# Designing a minibinder for an enterococcal nucleoid-associated protein

The target is a nucleoid-associated protein from Enterococcus, possibly a single domain of it. The binding site is mostly helical and rich in lysine and arginine, with hydrophobic footholds at Leu205, Phe277 and the loop residue Ile284.

Target sequence: MGGTMNLTDNYKENKISLARIYKINKSSEEVTNIENVPESLNTYAKNLIDENFSRENRREFIFTRENVEPKILIDKLRYAIIEGNLEEVFEDVCDELSEKLIESQKRYSERYAMVNLKEGNVIFYLENDSFLISKVDHMGYLNGLTYNHEVGLPDEKPSQKIAHFQFIENDISVILSDSNPEIAKFWSEEFLDLKPLNTSGKNTLKAFNAIDSFIARNVTKISKTDGLDLRNNLIGYFRTSENFSATQAKEHIFGTFNAQNKEIDIENIKEKFEKNFIKKEKLIFDTQFVIDSSVIKSRIVKTIPLRKNIDLKLSGHVNNFKSDVEAIMDSQGRFKLIVNNITSDAYENFKR

Starting binder: MDLFDLLNLMIDIADPNDPDLSRLIRAYMFYEDNDDEDEEENQEYLKEAIELAAKIAEKNGFPDSVASVIESASGGGDEGRLARLFLAHLRSQ

Modelled complex:
């Protein structure tokens, strides 16, 4: 029973929460339970756990098969919640998962000639129907008194790999998160025997169309020009990024945007974006995934009628869109569209 | 079966380049974005989504696996109402 904590000491009858913390030792390639958790580490773990339950970037996964070792172990927790021997089962499952983690990292490193196990901690947390695993890497720094290079747990934005298992009737819902742009295959495949629920193609298709529709509903209905400018930013994000993050998408598309129509409140739009695509419990796409731009090629194209028999085709991201595509009205009241910085070949087609 | 489940089913069977799929996703998103939403307008988006889903199903055949999933989700009460409306619309085509 050593090293198992109840993070809330008031759970006498109705609610149980359990935590165990392990240290990853790089030099010995071992993982060991921390039996006497110092108060500073306990506080650190509690803050990470609270943050991880509200995490913004996530992707849904499923076990590759019904009888994989991680699923068998995690199912023991589900049964133990009912049977009343939860603390002993939790200790055993966490010990076995921590051993599997270090063995998986060793095999993965050997198989792919990859580098170094990092110093860090693994935090296991169980509350009600939620089981959370967090791997936190230590970070290097210069000691402010000795100026020696040291490693430790960072106060802000640690490098984390996260797995959240939610027990639902006869199934386990699995959500992974990673502070890195990609969810590590070591974590998902080697350690936990998981595969993505939705392909990168499905996520890309859903996210692009959902965000495009969001712009149409919340901006284009008020200001067609601002809608076009934001859509160009959306295309730019999907064309230049290897990995989707809903928080990065929000900032790339809306973050520094200056609306021409003063009725557009960009801060309110960003709040609605968070409500619809980050904080909403049931989303049609994952908030962290690898972008597959091949599935949106035809959706990037937009055709704008200018006059009878003449259309403008926008076939991709336009750099300097606001300055290169201008609408003016001349002194005679005639509407004109100007496309600046055309190629010499294009110029030659039209010069008279 | 709710509209979310219907949308995901259509995404699984449709050609990703089908413009009706983009229209379905748009109708779904407009329906789900309920801030200051007119009740009549919201029902129009729901109807549009159902009609687009039916159109997509018809284009891709009406495979037994799709029908089986829809029928197994179409229990009694309000939860099954969408599935029954969708199946009725398909059969009226």
């Amino acid at each position: 029973m050593g090293g198992t904590m109840n993070l809330t000491d008031n759970y006498k009858e109705n609610k149980i929460s359990l935590a165990r913390i392990y240290k990853i030792n790089k030099s010995s390639e071992e993982v060991t339970n921390i039996e006497n958790v110092p108060e500073s580490l306990n506080t650190y773990a509690k803050n990470l756990i609270d943050e991880n339950f509200s995490r913004e970037n996530r992707r849904e996964f499923i076990f590759t098969r019904e009888n994989v070792e991680p699923k068998i172990l995690i199912d023991k927790l589900r049964y133990a919640i009912i049977e009343g021997n939860l603390e002993e089962v939790f200790e055993d499952v966490c010990d076995e998962l921590s051993e599997k983690l270090i063995e998986s990292q060793k095999r993965y490193s050997e198989r792919y000639a990859m580098v170094n196990l990092k110093e860090g901690n693994v935090i296991f947390y169980l509350e009600n129907d939620s089981f959370l695993i967090s791997k936190v890497d230590h970070m290097g720094y210069l000691n402010g008194l000795t100026y020696n290079h040291e490693v430790g747990l960072p106060d802000e934005k640690p490098s984390q790999k996260i797995a959240h298992f939610q027990f639902i009737e006869n199934d386990i819902s699995v959500i992974l998160s990673d502070s890195n742009p990609e969810i590590a295959k070591f974590w998902s495949e080697e350690f936990l025997d998981l595969k993505p629920l939705n392909t990168s193609g499905k996520n890309t298709l859903k996210a692009f169309n959902a965000i495009d529709s969001f712009i149409a509903r919340n901006v284009t209905k008020i200001s067609k020009t601002d809608g076009l400018d934001l859509r160009n930013n959306l295309i730019g994000y999907f064309r230049t990024s290897e990995n989707f993050s809903a928080t990065q998408a929000k900032e790339h598309i809306f973050g520094t945007f200056n609306a021409q129509n003063k009725e557009i409140d960009i801060e309110n739009i960003k709040e609605k974006f968070e409500k619809n695509f980050i904080k909403k419990e049931k989303l049609i796409f994952d908030t962290q995934f690898v972008i597959d731009s091949s599935v949106i090629k035809s959706r990037i194209v937009k055709t704008i009628p200018l006059r009878k028999n003449i259309d403008l085709k926008l076939s991709g991201h336009v750099n300097n869109f606001k300055s290169d595509v201008e609408a003016i009205m001349d002194s005679q009241g005639r509407f004109k569209l100007i496309v600046n910085n055309i190629t010499s070949d294009a110029y030659e087609n039209f010069k008279r | 079966m709710d509209l979310f489940d219907l949308l995901n089913l259509m995404i699984d069977i449709a050609d990703p380049n089908d413009p009706d799929l983009s229209r379905l996703i748009r109708a779904y998103m407009f329906y789900e974005d309920n801030d200051d939403e007119d009740e009549e307008e919201n029902q129009e988006y729901l109807k549009e989504a159902i009609e687009l889903a039916a159109k997509i199903a018809e284009k891709n055949g009406f495979p037994d696996s799709v029908a089986s999933v829809i029928e197994s989700a179409s229990g009694g009460g309000d939860e099954g109402r969408l599935a029954r409306l969708f199946l009725a619309h398909l059969r009226s085509q």

The binder has 93 residues, so every residue numbered above 200 belongs to the target. All structures and binding effects described here are computed, not measured. Each variant is built on and compared with the template, the best design so far.

## I11E + D33E

What happens with glutamate in both of the binder's first two helices? Predicted affinity holds steady, and the template stays. Glu11 turns isoleucine's packing against Lys206 into a salt bridge, while Glu33 keeps aspartate's hydrogen bond to Asn218 but loses its salt bridges to Arg217 and Lys272. The changes may offset each other.

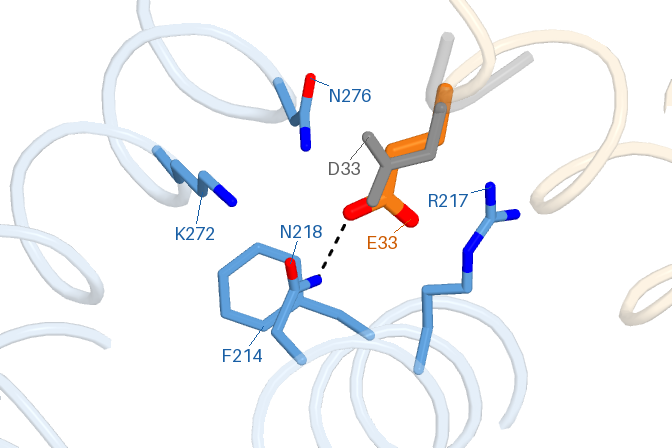
D33E near Arg217, Asn218 and Lys272, with the old side chain gray, the new one orange and target residues blue. Here and below, any dashes link polar atoms that lie close in one sampled model; only those that persist from model to model count as bonds in the text.

## P16I + F30W

How about isoleucine in the first loop and tryptophan in helix 2? Predicted affinity rises, and this variant becomes the template. Ile16 keeps proline's backbone hydrogen bond to Arg299 and adds packing against Gly201 and Val295. Where phenylalanine rested on Ser213 and Arg217, Trp30 hydrogen-bonds to both and lies against Arg217 and Lys221, whose long side chains suit a broad ring. Either mutation could be responsible.

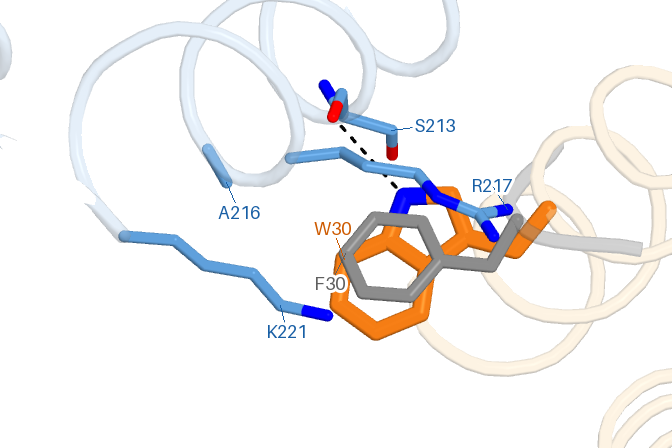
F30W beside Ser213, Arg217 and Lys221.

## I13E + W30D

What do acidic residues at 13 and 30 do? The modelled interface deteriorates. Ile13 has no steady target contact, and its replacement only grazes Lys202, which loses its salt bridge to Asp12. Asp30 hydrogen-bonds to Ser213 but gives up the ring's packing on Arg217 and Lys221, a plausible part of the cost.

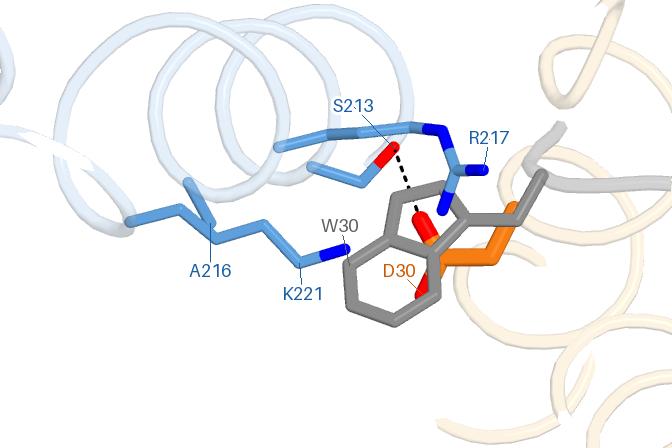
W30D with Ser213, Arg217 and Lys221.

## S22D + W30D

And with two aspartates in helix 2? The predicted loss is large. In the template, Ser22 hydrogen-bonds to Asn209 and Arg299, but this variant has no reliable placement, so its contacts cannot be read. W30D is common to both losses, which casts suspicion on it without isolating it.

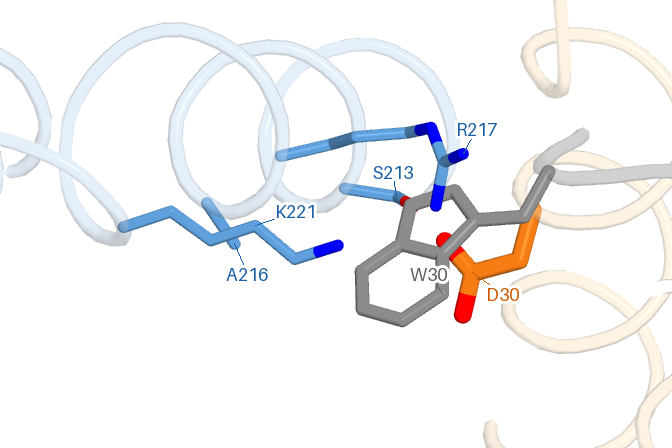
W30D near Ala216, Arg217 and Lys221.

## F4L

Does leucine behave like phenylalanine early in helix 1? The swap is predicted to strengthen binding, and it joins the template. Leu4 touches Lys282 and Ile284, just as the ring did. Elsewhere, Asp5 gains a salt bridge to Lys282, Ile25 reaches Ala210 and Met29 meets Ser213, so the smaller side chain may let both helices settle more snugly.

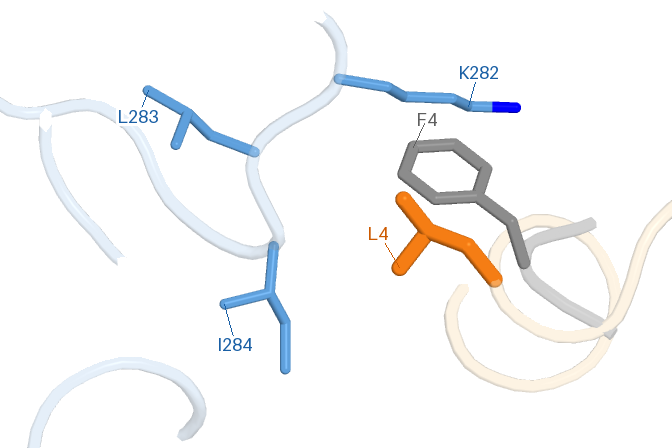
F4L against Lys282, Leu283 and Ile284.

## I11V + Y28F

What comes of trimming a methyl group at 11 and a hydroxyl at 28? Predicted affinity is essentially unchanged, and neither mutation is kept. Val11 still meets Lys202 and Lys206 but no longer reaches Leu205. Phe28 sits on Ile284 as tyrosine did, suggesting that the ring matters more than its hydroxyl.

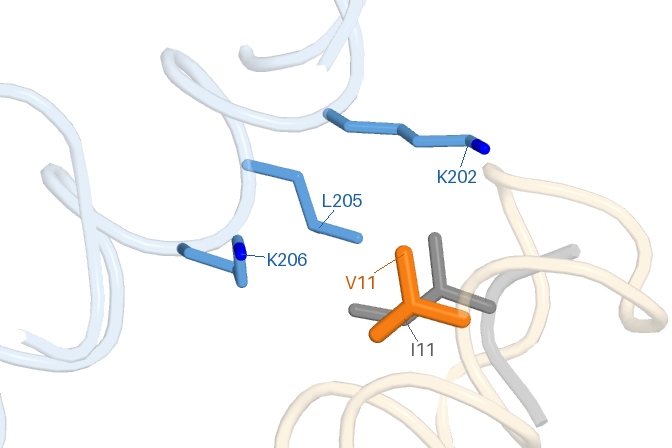
I11V beside Lys202, Leu205 and Lys206.

## D12E

Does the length of this helix 1 acid matter? The modelled interface is about as good as before, so Asp12 stays. Both residues form a salt bridge with Lys202, which is probably flexible enough to accommodate either.

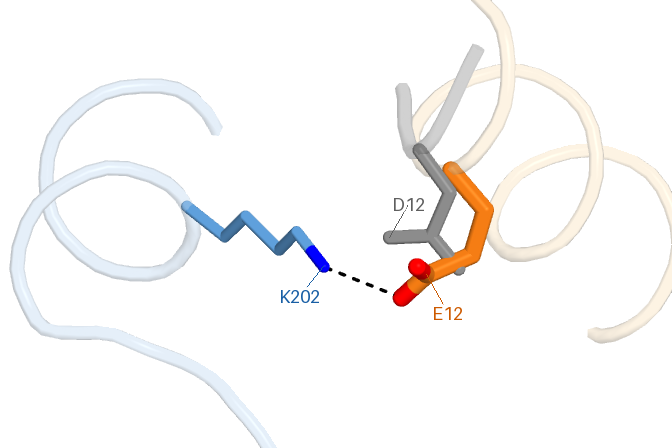
D12E facing Lys202.

## D33Y

How does an aromatic ring fare at the end of helix 2? There is no clear predicted gain or loss, and Asp33 remains. Aspartate packs and pairs with Arg217, whereas tyrosine lies against Asn276 and Lys280 and leaves Asn34 to meet the arginine. The new packing may compensate for the missing salt bridge.

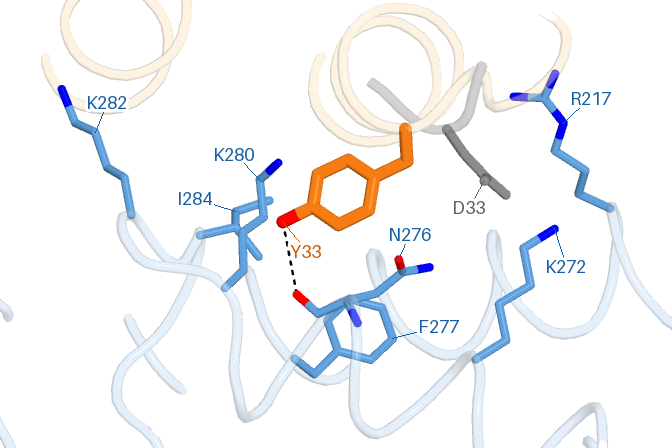
D33Y among Arg217, Asn276 and Lys280.

## L7G

What if position 7 has no side chain? Predicted affinity falls sharply. Leu7 rests on Ile284, but the glycine variant cannot be placed with confidence. Besides removing that contact, glycine favors helices poorly and may loosen the binder's own fold.

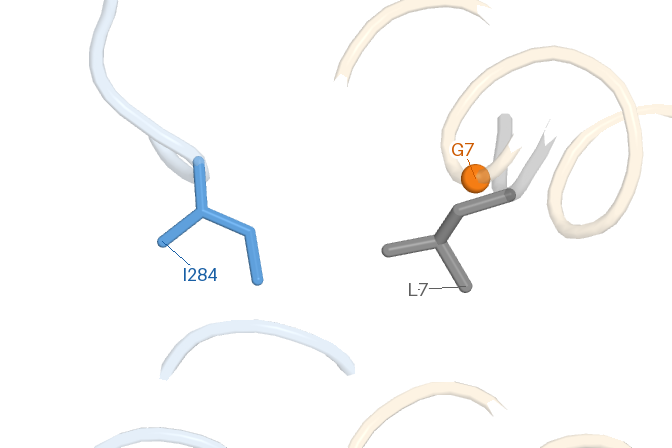
L7G near Ile284, with the variant laid onto the earlier design's pose.

## L7I + M29N

How do isoleucine at 7 and asparagine at 29 work together? The modelled interface deteriorates badly, and the binder adopts a different pose. Met29 had spanned Ala210, Ser213, Phe277 and Ile284, a largely nonpolar patch that a short amide is ill suited to cover. Asn29 merely brushes Asn209 and Arg299, while Ile7 leaves Ile284 and hardly meets Asn209. Their separate effects are unknown.

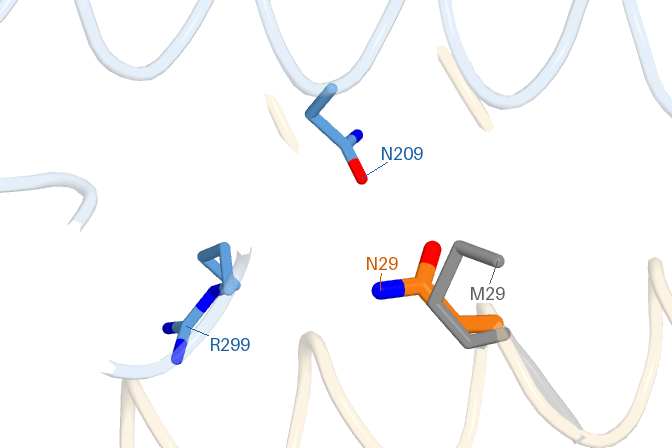
M29N near Asn209 and Arg299, with the old binder laid onto the new pose.

## I25A + D33N

What follows from alanine and asparagine in helix 2? Predicted affinity decreases steeply. Ile25 covers Leu205, Lys206, Asn209 and Ala210, while alanine reaches only Asn209. Asn33 trades the Arg217 salt bridge for hydrogen bonds to Arg217 and Asn276. Since D33Y tolerated losing that bridge, the missing bulk at 25 is the likelier cause.

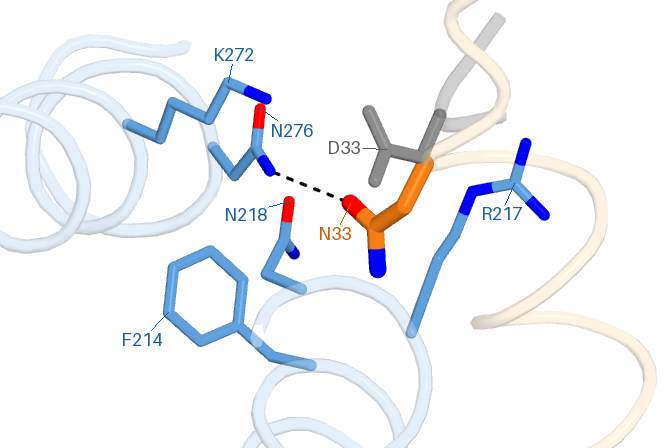
D33N near Arg217, Lys272 and Asn276.

## L7V + E32R

What about valine at 7 with a charge reversal at 32? Predicted affinity stays about level, and the template stands. Val7 loses steady contact with Ile284, so that contact appears dispensable, and glycine's problem may lie more in the fold. Arg32 replaces glutamate's salt bridge to Lys280 with an awkward like-charge approach, perhaps offset by packing on that lysine and hydrogen-bonding to the Asn276 backbone.

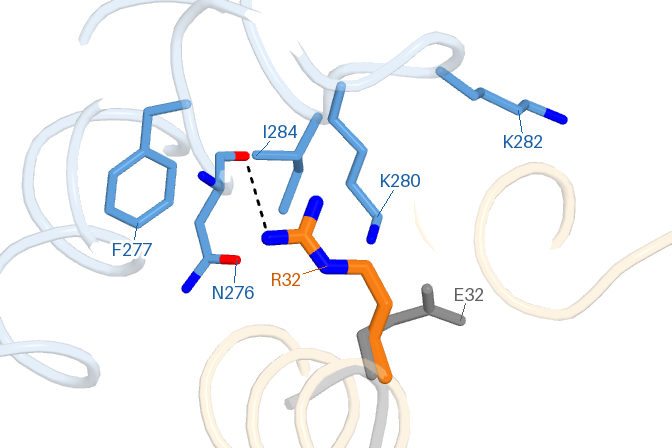
E32R beside Asn276 and Lys280.

## L7I + D18L

What does isoleucine at 7 do alongside leucine in the first loop? The pair is predicted to weaken binding greatly, and no dependable pose emerges. Asp18 hydrogen-bonds to Arg299 through its backbone, which leucine could also do, so contacts alone do not explain the result. Either a changed loop shape or L7I, now present in two large losses, may contribute.

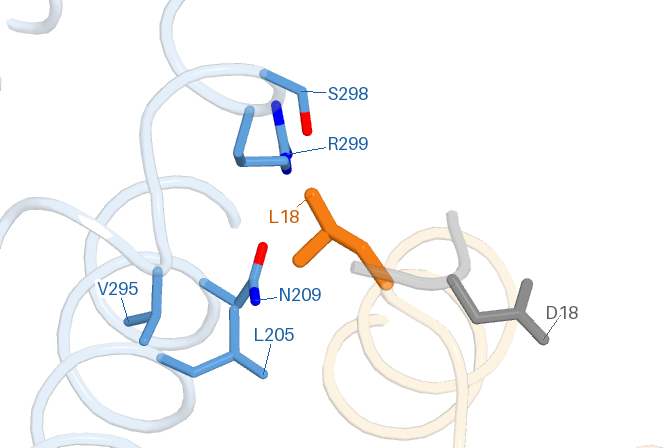
D18L near Leu205, Ser298 and Arg299.

## N17D + L21H

How does the design respond to aspartate in that loop and histidine in helix 2? The result is a large predicted loss. Asp17, like asparagine, only skims Ser298 and Arg299, and His21 actually packs more closely on Leu205 than leucine did. However, Ile11 loses Leu205 and Leu7 loses Ile284. The polar ring might disturb packing between the binder's helices, though the cause is uncertain.

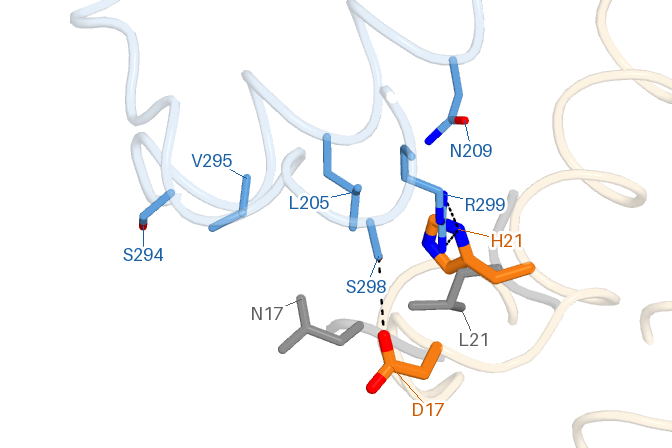
L21H and N17D near Leu205, Ser298 and Arg299.

## N17Y + D33L

What if tyrosine takes position 17 and leucine position 33? Predicted affinity falls a long way, leaving no trustworthy model of the complex. The template's Asn17 touches the target only lightly, and leucine cannot reproduce Asp33's salt bridge to Arg217. Position 33 has tolerated an uncharged residue, so the loop mutation is suspect, but neither is tested alone.

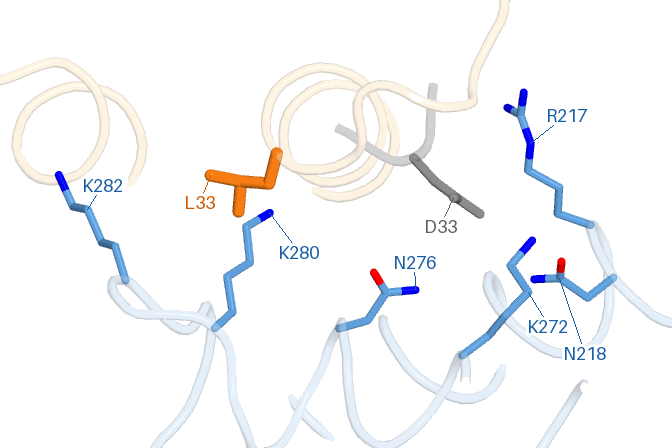
D33L near Arg217 and Lys272, with the variant laid onto the earlier design's pose.

## S22D + N34T

What does aspartate at 22 do when paired with threonine just after helix 2? Predicted affinity increases, and both mutations enter the template. Asp22 keeps serine's hydrogen bond to Asn209, packs against Asn209 and Arg299, and forms a salt bridge with the arginine, although Asp18 loses its backbone bond there. Thr34 only brushes Arg217, where asparagine had no steady contact. The salt bridge is the likelier source of the gain, and the earlier loss with S22D probably owed more to W30D.

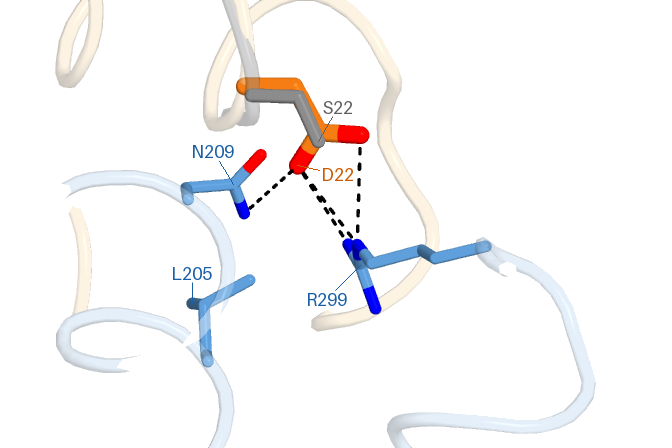
S22D with Leu205, Asn209 and Arg299.

## The resulting design

The best design carries F4L + P16I + S22D + F30W + N34T. Its modelled interface is confident, and its predicted binding is far better than the starting binder's.

Final binder: MDLLDLLNLMIDIADINDPDLDRLIRAYMWYEDTDDEDEEENQEYLKEAIELAAKIAEKNGFPDSVASVIESASGGGDEGRLARLFLAHLRSQ

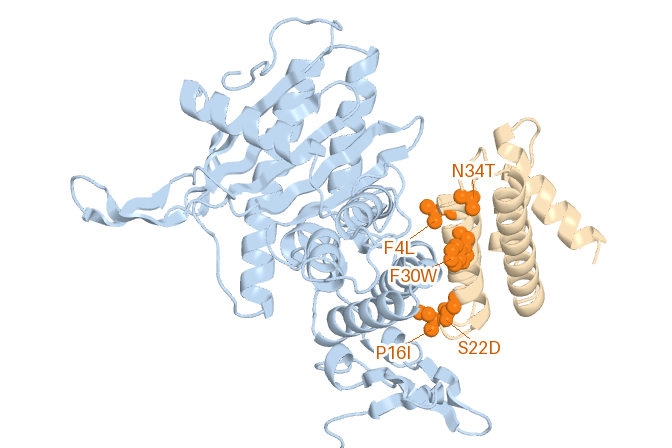
The final complex, with the target pale blue, the binder pale orange and side chains that differ from the start as orange spheres.

## What this target wants

The predictions favor a hydrophobic center with acids around it. On the binder, Ile25 covers the Leu205 to Ala210 stretch, Met29 reaches Phe277, and Leu4 and an aromatic ring at 28 meet Ile284. Ile16 against Gly201 and Trp30 against Arg217 extend the packing at either end.

Asp22 suits Asn209 and Arg299, and acids at 2, 5 and 12 pair with Lys282 and Lys202. Positions 11, 32 and 33 appear more forgiving, and position 12 accepts either acid.

The models argue against glycine at 7 and, less directly because the mutations came in pairs, against isoleucine there, small or polar replacements at 25, 29 and 30, and changes at 17, 18 and 21. Even on this positively charged surface, they favor acids that reach a partner without sacrificing packing.